# Fitting two helices to a fish SCP domain

How does a small helical protein hold on to a surface where aromatic rings lie among lysines and histidines? Rings offer surfaces to bury, but covering their polar neighbours means replacing the water those groups lose. That is the problem at this site on an SCP domain-containing protein from ray-finned fish.

Target: MCPWVLGGKVSESDRKPPTFTTKDTTSQIRMAGLSANTSNFQKEALEAHNARRQQHGAPPLSLDLDLCRETQKWAEHLVQQNALQHSDTDLGENIYYKWSSNKAPVSGKDAVESWYSEIKDYDFSEPGYQKKTGHFTQVVWKDSQEMGIGLATDGKGKVFVVARYRPAGNITNPGYYERNVLPPQRAG

Starting binder: QPLHEFDEQFEFMEQQFKHLLEELKENGASEDAIKKLEEEFKEVKKAFDELLKAMIELAKKKRQ

Predicted complex (target, then binder):
């Protein structure tokens, strides 16, 4: 059962990545340090990160387009290898994999919300790595400052999304989780 | 980071298992056969969860 129904409201051309849409107009691009060169996928991923980070008292990430380019190469490598494999870098890294028979598209928000959803399993009274929480903790990791993101598909239903973070999160040494993975604040 | 990556590999394997089950169904596997495979995988997941829990406790230097 694949509950990832992406809504299906896509462009007529099915030319999603690396295609820009009219919603990438200049009037909205200046928000949060985004540039006119930023794709809709990258914008959505950054904005989704920063919305959740704000809820957890973490400063916003900035998007690094060179990091995006390198991250995109890695996402393409994963598709070619059909394997989940972390890169050999000092960066933090989240990987999202999905297969669907209906070839549903994946938005930048979809990947980030999937990673963030692991918050349901994180016990803030016992900071540290906890089973099935490592994507969430990296998303909200306070000390991470920059991100890059890439999206690759085989065109047959397999999708990889890779996010990279500098500095890396998920450091298991004492004190790091307490300082970097803050509980969500009340809606105020 | 290594514990995160280890957990992530298991999640990827779960997705591959789900895909395999769908292929088996498409190729005529009975519902009983599929259900048996799902139950066997639940035992694999339980064992993995216990292993990961133990590794997390070792990373905290709190051992039984």
């Amino acid at each position: 059962m694949c509950p990832w129904v992406l809504g299906g409201k896509v462009s007529e051309s099915d030319r999603k990545p690396p295609t820009f849409t009219t919603k990438d107009t200049t009037s909205q691009i200046r928000m949060a340090g985004l540039s006119a060169n930023t794709s809709n996928f990258q914008k959505e991923a950054l904005e989704a990160h920063n919305a959740r980070r704000q809820q957890h008292g973490a400063p916003p990430l900035s998007l690094d387009l060179d990091l995006c380019r390198e991250t995109q190469k890695w996402a393409e490598h994963l598709v070619q290898q059909n394997a989940l494999q972390h890169s050999d870098t000092d960066l933090g890294e989240n990987i999202y994999y999905k297969w669907s028979s209906n070839k549903a598209p994946v938005s930048g928000k979809d990947a980030v919300e999937s990673w963030y959803s692991e918050i349901k399993d994180y016990d803030f009274s016992e900071p540290g790595y906890q089973k099935k929480t490592g994507h969430f903790t990296q998303v909200v990791w306070k000390d991470s400052q920059e991100m890059g993101i890439g999206l690759a598909t085989d065109g047959k239903g397999k999708v990889f999304v890779v996010a990279r973070y500098r500095p890396a999160g998920n450091i298991t040494n004492p004190g790091y989780y307490e300082r970097n993975v803050l509980p969500p604040q009340r809606a105020g | 980071q290594p514990l995160h990556e280890f957990d992530e590999q298991f999640e990827f394997m779960e997705q591959q298992f789900k895909h395999l089950l769908e292929e088996l169904k498409e190729n005529g596997a009975s519902e009983d056969a599929i259900k048996k495979l799902e139950e066997e995988f639940k035992e694999v997941k339980k064992a993995f969860d216990e292993l990961l829990k133990a590794m997390i406790e070792l990373a905290k230097k709190k051992r039984q």

The binder has 64 residues, so any higher number belongs to the target. Each mutant is built on and compared with the reference, the best design so far. Every structure is predicted, and every effect comes from comparing modelled interfaces, not from measurement.

## Helix 1 and its polar surroundings

Q: What do Glu5→Gln and Glu11→Leu do in helix 1?

A: Computed binding stays about level, so the reference stands. Gln5 rests against the target's His86 as Glu5 does. Leu11 removes a negative charge near Glu118, but only grazes that residue, Lys132 and His135, perhaps too lightly to help.

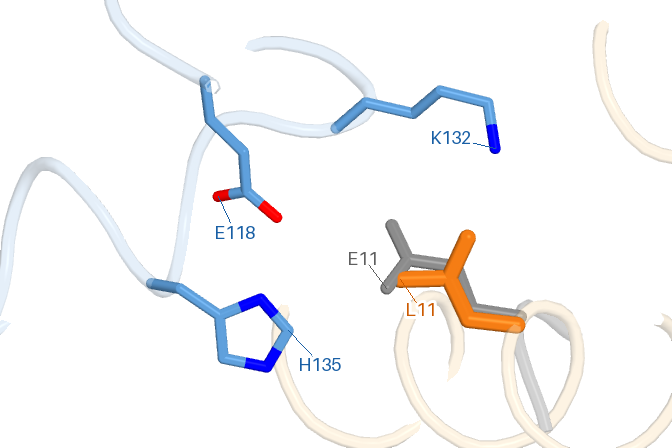
Glu11→Leu beside Glu118, Lys132 and His135, with the old side chain gray, the new one orange and target residues blue. Dashes in these pictures mark polar contacts in a single prediction; some don't hold up in repeat predictions, and the text doesn't count them.

Q: What about Leu3→Arg, Glu11→Met, Phe12→Tyr and Asp49→Glu together?

A: This mutant is predicted to bind more weakly and is dropped. In the reference, Leu3 touches the target's Tyr129, Phe12 nestles among Ala83, Leu84, Tyr97 and Phe160, and Asp49 pairs with Lys131. The mutant cannot be placed reliably, so contacts cannot identify the cause.

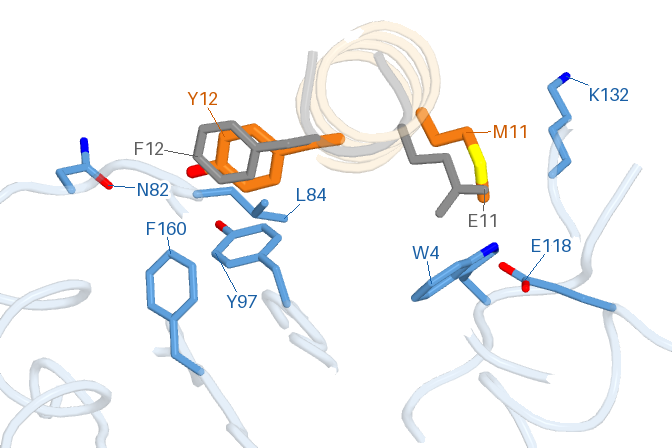
Phe12→Tyr and Glu11→Met, with target residues including Leu84, Tyr97, Glu118 and Phe160.

Q: How does the binder take Gln1→Asn, Asp7→Glu, His19→Asn and Glu43→Lys?

A: Predicted affinity hardly moves, and none is kept. Glu7 preserves the hydrogen bonds to Tyr129 and the Lys132 backbone, while Asn19 still meets Trp99. Position 1 only brushes the target, and position 43 has no lasting contact.

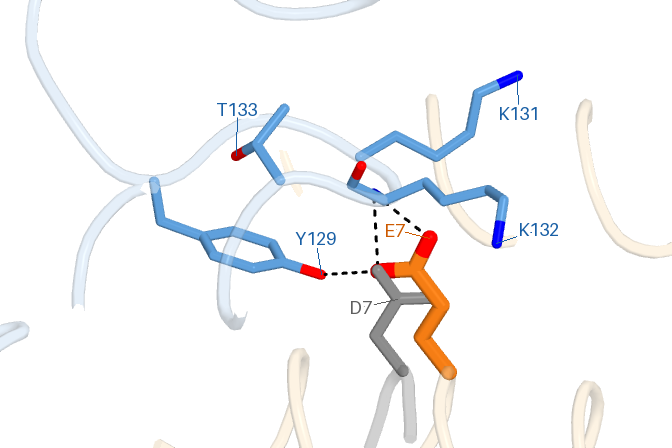
Asp7→Glu with Tyr129, Lys131, Lys132 and Thr133.

Q: And Leu3→Pro with Lys45→Glu, one in each helix?

A: The model finds binding about as likely as before, leaving the reference in place. The binder shifts, but Pro3 still touches Tyr129. Glu45 removes a positive charge near the target's Lys132 without finding a steady partner.

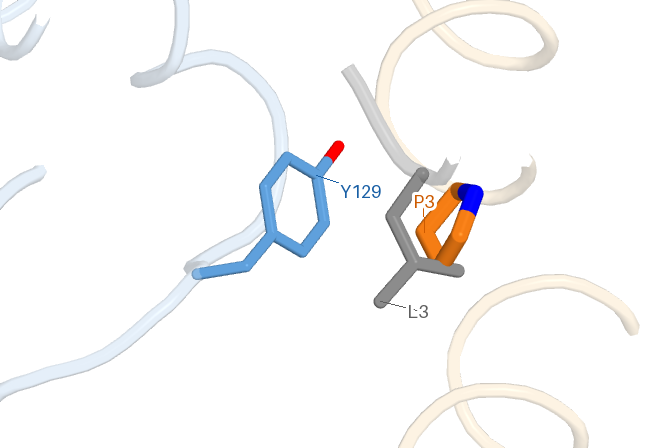
Leu3→Pro next to Tyr129.

## The Trp99 edge and the Lys131 loop

Q: What follows from Glu22→Phe, late in helix 1, and Leu37→Ile in helix 2?

A: Computed binding goes up, making this the reference. Glu22 lies against the target's Trp99; Phe22 does too, and also reaches Ser101. A ring plausibly covers tryptophan better than a carboxylate does. Position 37 makes no steady contact either way, though an indirect contribution remains possible.

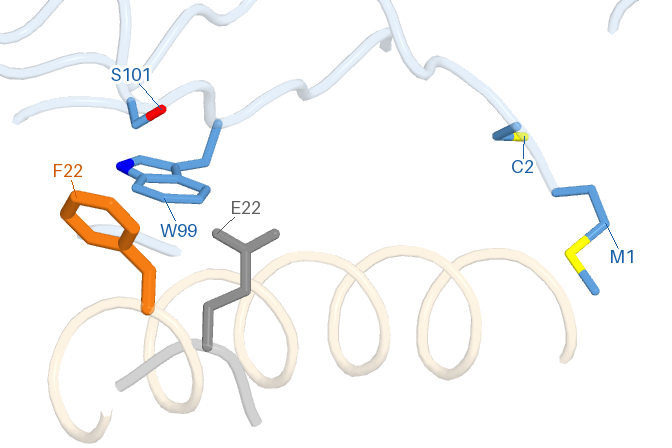
Glu22→Phe with target residues including Trp99 and Ser101.

Q: What happens with Gln1→Asn at the terminus and Lys53→Asp in helix 2?

A: The mutant is predicted to bind more tightly, and both substitutions carry forward. Lys53 has no regular partner, whereas Asp53 forms a salt bridge with the target's Lys131. The binder shifts: Asn1 meets Tyr129 as Leu3 leaves it, and Asp49 bonds to the Lys131 backbone and pairs with Lys132. Matching this loop's charge is a likely explanation, especially as Asn1 appears in an earlier neutral mutant, but neither substitution is tested alone.

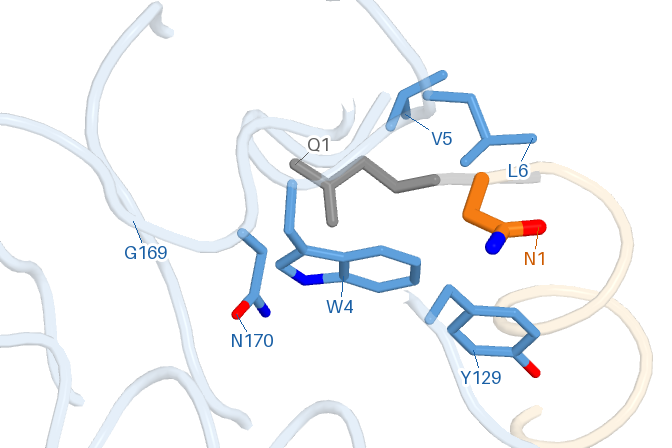
Gln1→Asn with target residues including Tyr129, Gly169 and Asn170.

Q: Where do Gln15→Glu and His19→Met take helix 1?

A: Predicted affinity is higher, so this becomes the reference. Glu15 keeps glutamine's contact with Tyr97, adds Lys98 and hydrogen-bonds to the Trp99 backbone. Met19 retains histidine's contact with Trp99 and extends to Lys158. An acid near lysine and a flexible nonpolar chain beside tryptophan could both help.

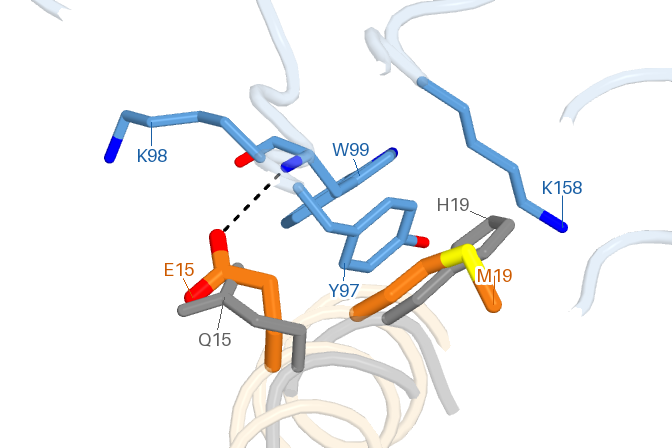
Gln15→Glu and His19→Met with Tyr97, Lys98, Trp99 and Lys158.

## Along the target's histidines and aromatic rings

Q: What do His4→Val and Met19→Trp do?

A: Computed binding goes down sharply, and the pair is discarded. His4 touches the target's Tyr129 and Gly134, but the shorter Val4 reaches only Tyr129. Trp19 keeps methionine's partners. Lost reach at 4 or awkward bulk at 19 may be responsible.

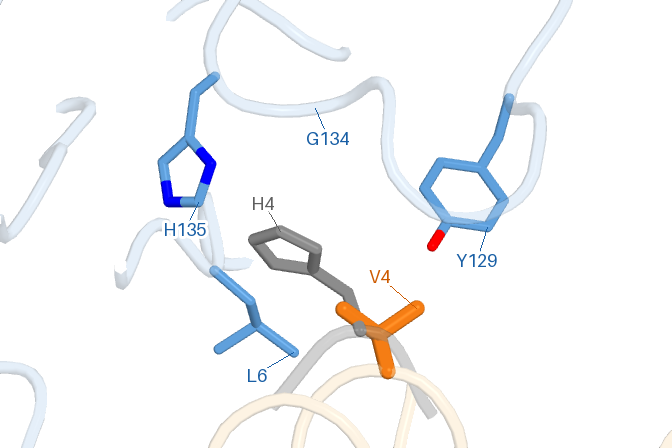
His4→Val with target residues including Tyr129, Gly134 and His135.

Q: How about His4→Phe and Met19→Gln at those same positions?

A: Predicted affinity is essentially unchanged, and the reference stays. Phe4 covers Tyr129 and Gly134 and adds His135, while Gln19 keeps Trp99 but loses Lys158. A gain and a loss may cancel, or both may matter little.

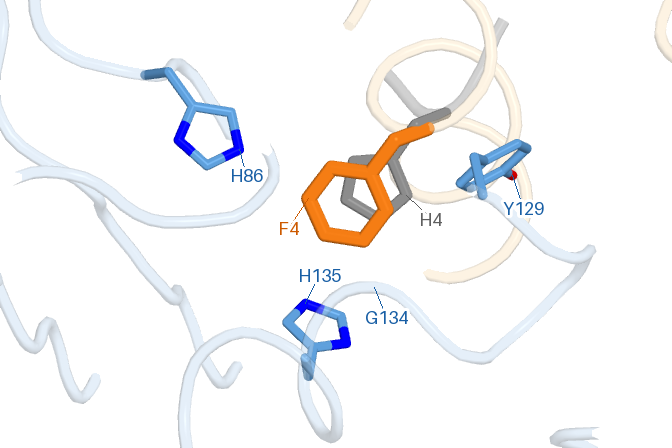
His4→Phe with His86, Tyr129, Gly134 and His135.

Q: What comes of Gln9→Ala and Asp53→Glu?

A: By the model, this mutant is much less likely to bind, so it is set aside. Alanine cannot make Gln9's hydrogen bond to the target's Leu84 backbone. Glu53 still pairs with Lys131, which points toward position 9, although the longer acid may also fit less well.

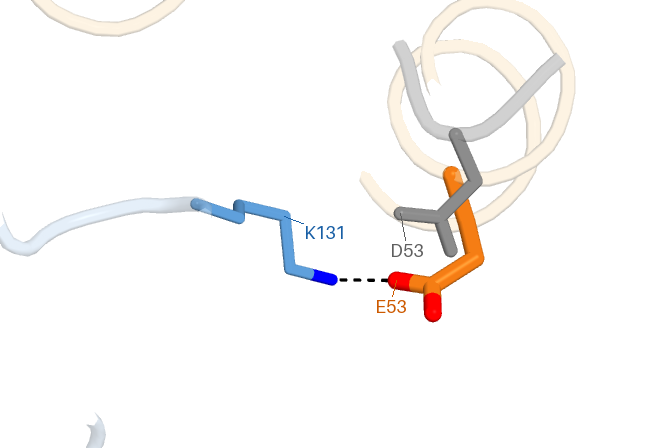
Asp53→Glu beside Lys131.

Q: What if Glu8→Gln is combined with Leu52→Glu?

A: Predicted affinity is lower, and neither is retained. Glu8 hydrogen-bonds to the target's His86 and His135; Gln8 loses His135. Glu52 stays against Lys131 and gains a salt bridge with Lys132, evidently without rescuing the mutant. A carboxylate at 8 may be better at linking both histidines.

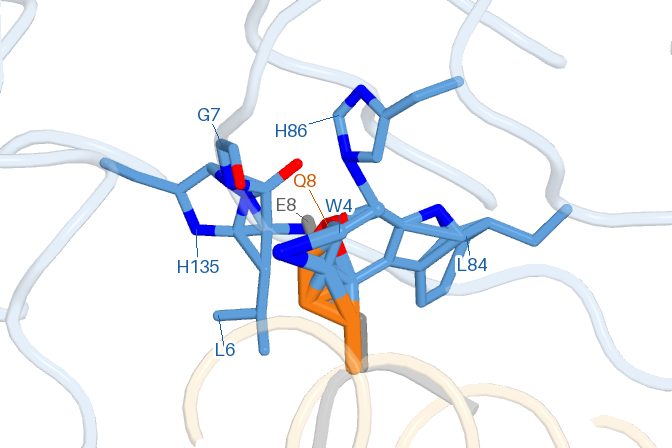
Glu8→Gln with target residues including Leu84, His86 and His135.

Q: How do Phe12→Leu and Lys45→Asn fare?

A: The mutant is predicted to bind far more weakly and is dropped. Leu12 touches Leu84 and His86, giving up phenylalanine's Ala83, Tyr97 and Phe160. The binder shifts, and Gln9 loses its hydrogen bond. Asn45 has no steady contact, and replacing Lys45 is tolerated in an earlier mutant, so the missing ring is the likelier cause.

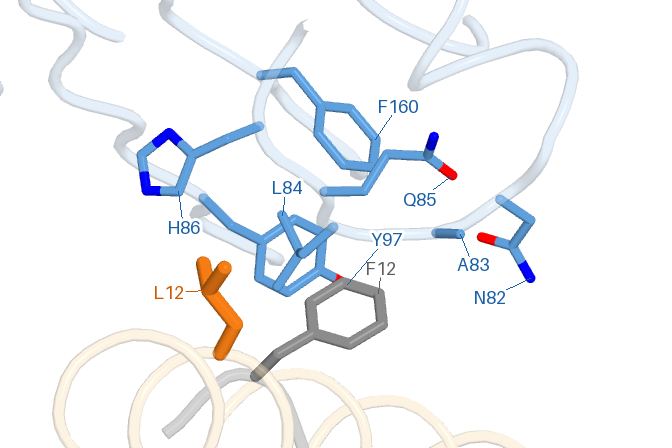
Phe12→Leu with target residues including Ala83, Leu84, His86, Tyr97 and Phe160.

Q: And Phe12→Tyr with Lys18→Asn?

A: Computed binding goes down, so the reference holds. Tyr12 keeps all of phenylalanine's partners and adds a hydrogen bond to the Asn82 backbone. Asn18 removes a like charge near Lys98 but nearly loses Trp99. Either that loss or the cost of burying a hydroxyl could matter; the contacts do not settle it.

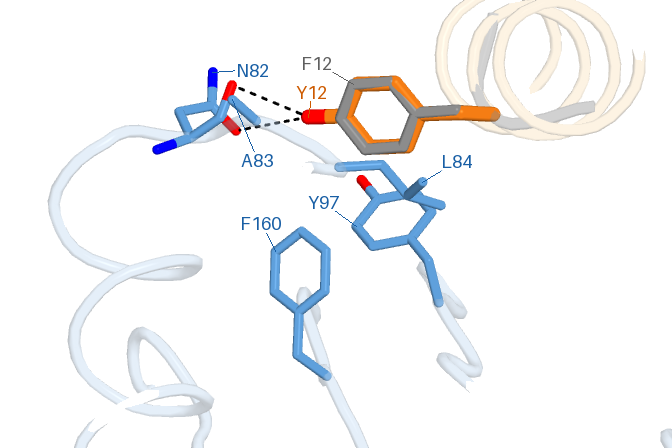
Phe12→Tyr with Asn82, Ala83, Leu84, Tyr97 and Phe160.

## Across both helices

Q: What results from His4→Phe, Glu11→Arg, Gln16→Glu and Ile56→Met?

A: Binding becomes more likely by the model, and this mutant takes over as the reference. Phe4 again adds the target's His135. Arg11 turns a like-charge encounter with Glu118 into a salt bridge, despite lying near Lys132. Glu16 hydrogen-bonds to Tyr97, which Gln16 only skims, and pairs with Lys158. Met56 trades Lys131 for Tyr129 and Gln130. Better charge pairing may contribute, but the four share the credit.

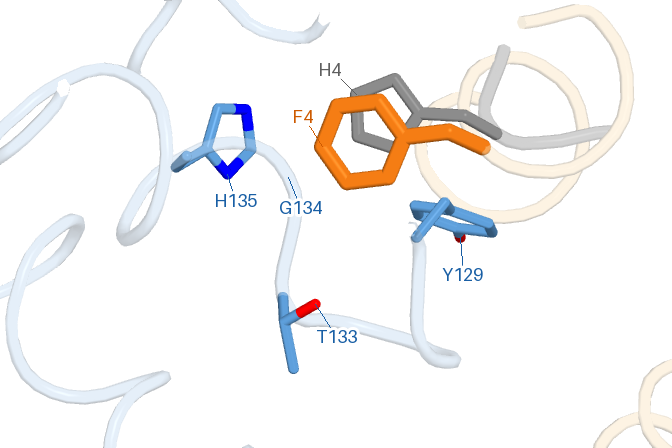
His4→Phe with Tyr129, Thr133, Gly134 and His135.

Q: What do Lys18→Met, Met19→Glu, Asp49→Gln and Arg63→Asp do?

A: Predicted affinity is far lower, and all four are discarded. The binder sits differently altogether. Met18 and Glu19 now meet the target's N-terminal residues, including Trp4, and Gln49 bonds to Asn82; position 63 has no steady contact. Losing Met19 against Trp99 and Asp49 against Lys132 may undermine the earlier arrangement.

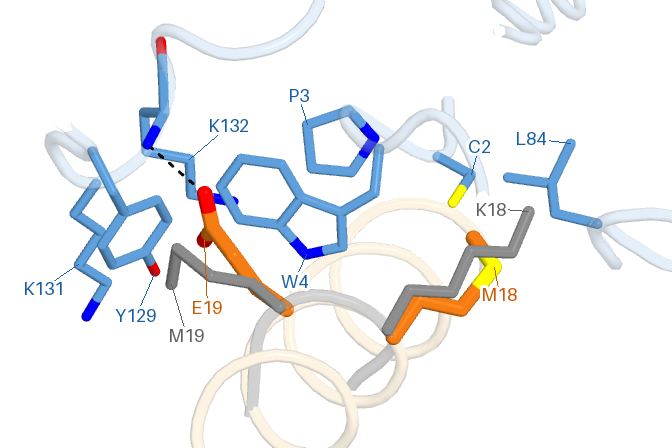
Met19→Glu and Lys18→Met, with the old binder laid onto the new pose, near target residues including Cys2, Pro3, Trp4 and Lys132.

## What the site asks for

The best design is the mutant that introduces Phe4, Arg11, Glu16 and Met56, while carrying Asn1, Glu15, Met19, Phe22, Ile37 and Asp53. It is predicted to bind far more tightly than the starting binder.

Final binder: NPLFEFDEQFRFMEEEFKMLLFELKENGASEDAIKKIEEEFKEVKKAFDELLDAMMELAKKKRQ

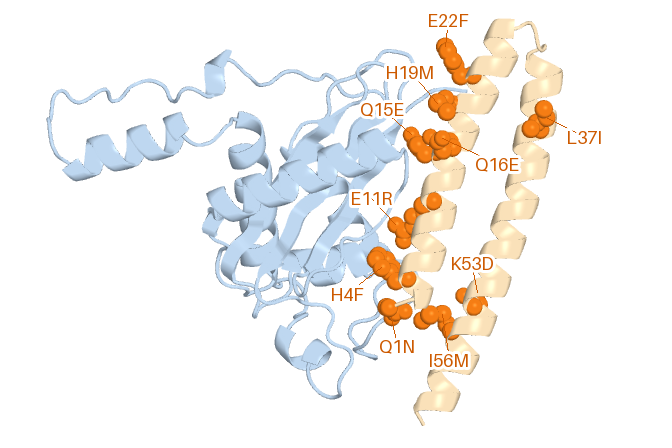
The final complex, with the target pale blue, the binder pale orange and side chains that differ from the start as orange spheres.

The predictions favor phenylalanine at binder position 12, filling the patch formed by the target's Ala83, Leu84, Tyr97 and Phe160. Nearby, they favor Glu8 linking the two histidines and Gln9 bonding to the Leu84 backbone. Toward the ends of helix 1, they favor a ring at 4 against Tyr129 and Gly134, and Met19 and Phe22 over Trp99.

Around these, the preferred charges complement the target: acids at 15 and 16 for Lys98 and Lys158, aspartates at 49 and 53 for Lys132 and Lys131, and arginine at 11 for Glu118.

Because substitutions come in groups, each preference is an inference. The modelled results argue against shrinking 4, 9 or 12, adding a hydroxyl at 12, neutralizing 8 or 49, and placing tryptophan or an acid at 19. They also caution against assuming that an extra hydrogen bond or salt bridge makes up for contacts lost elsewhere.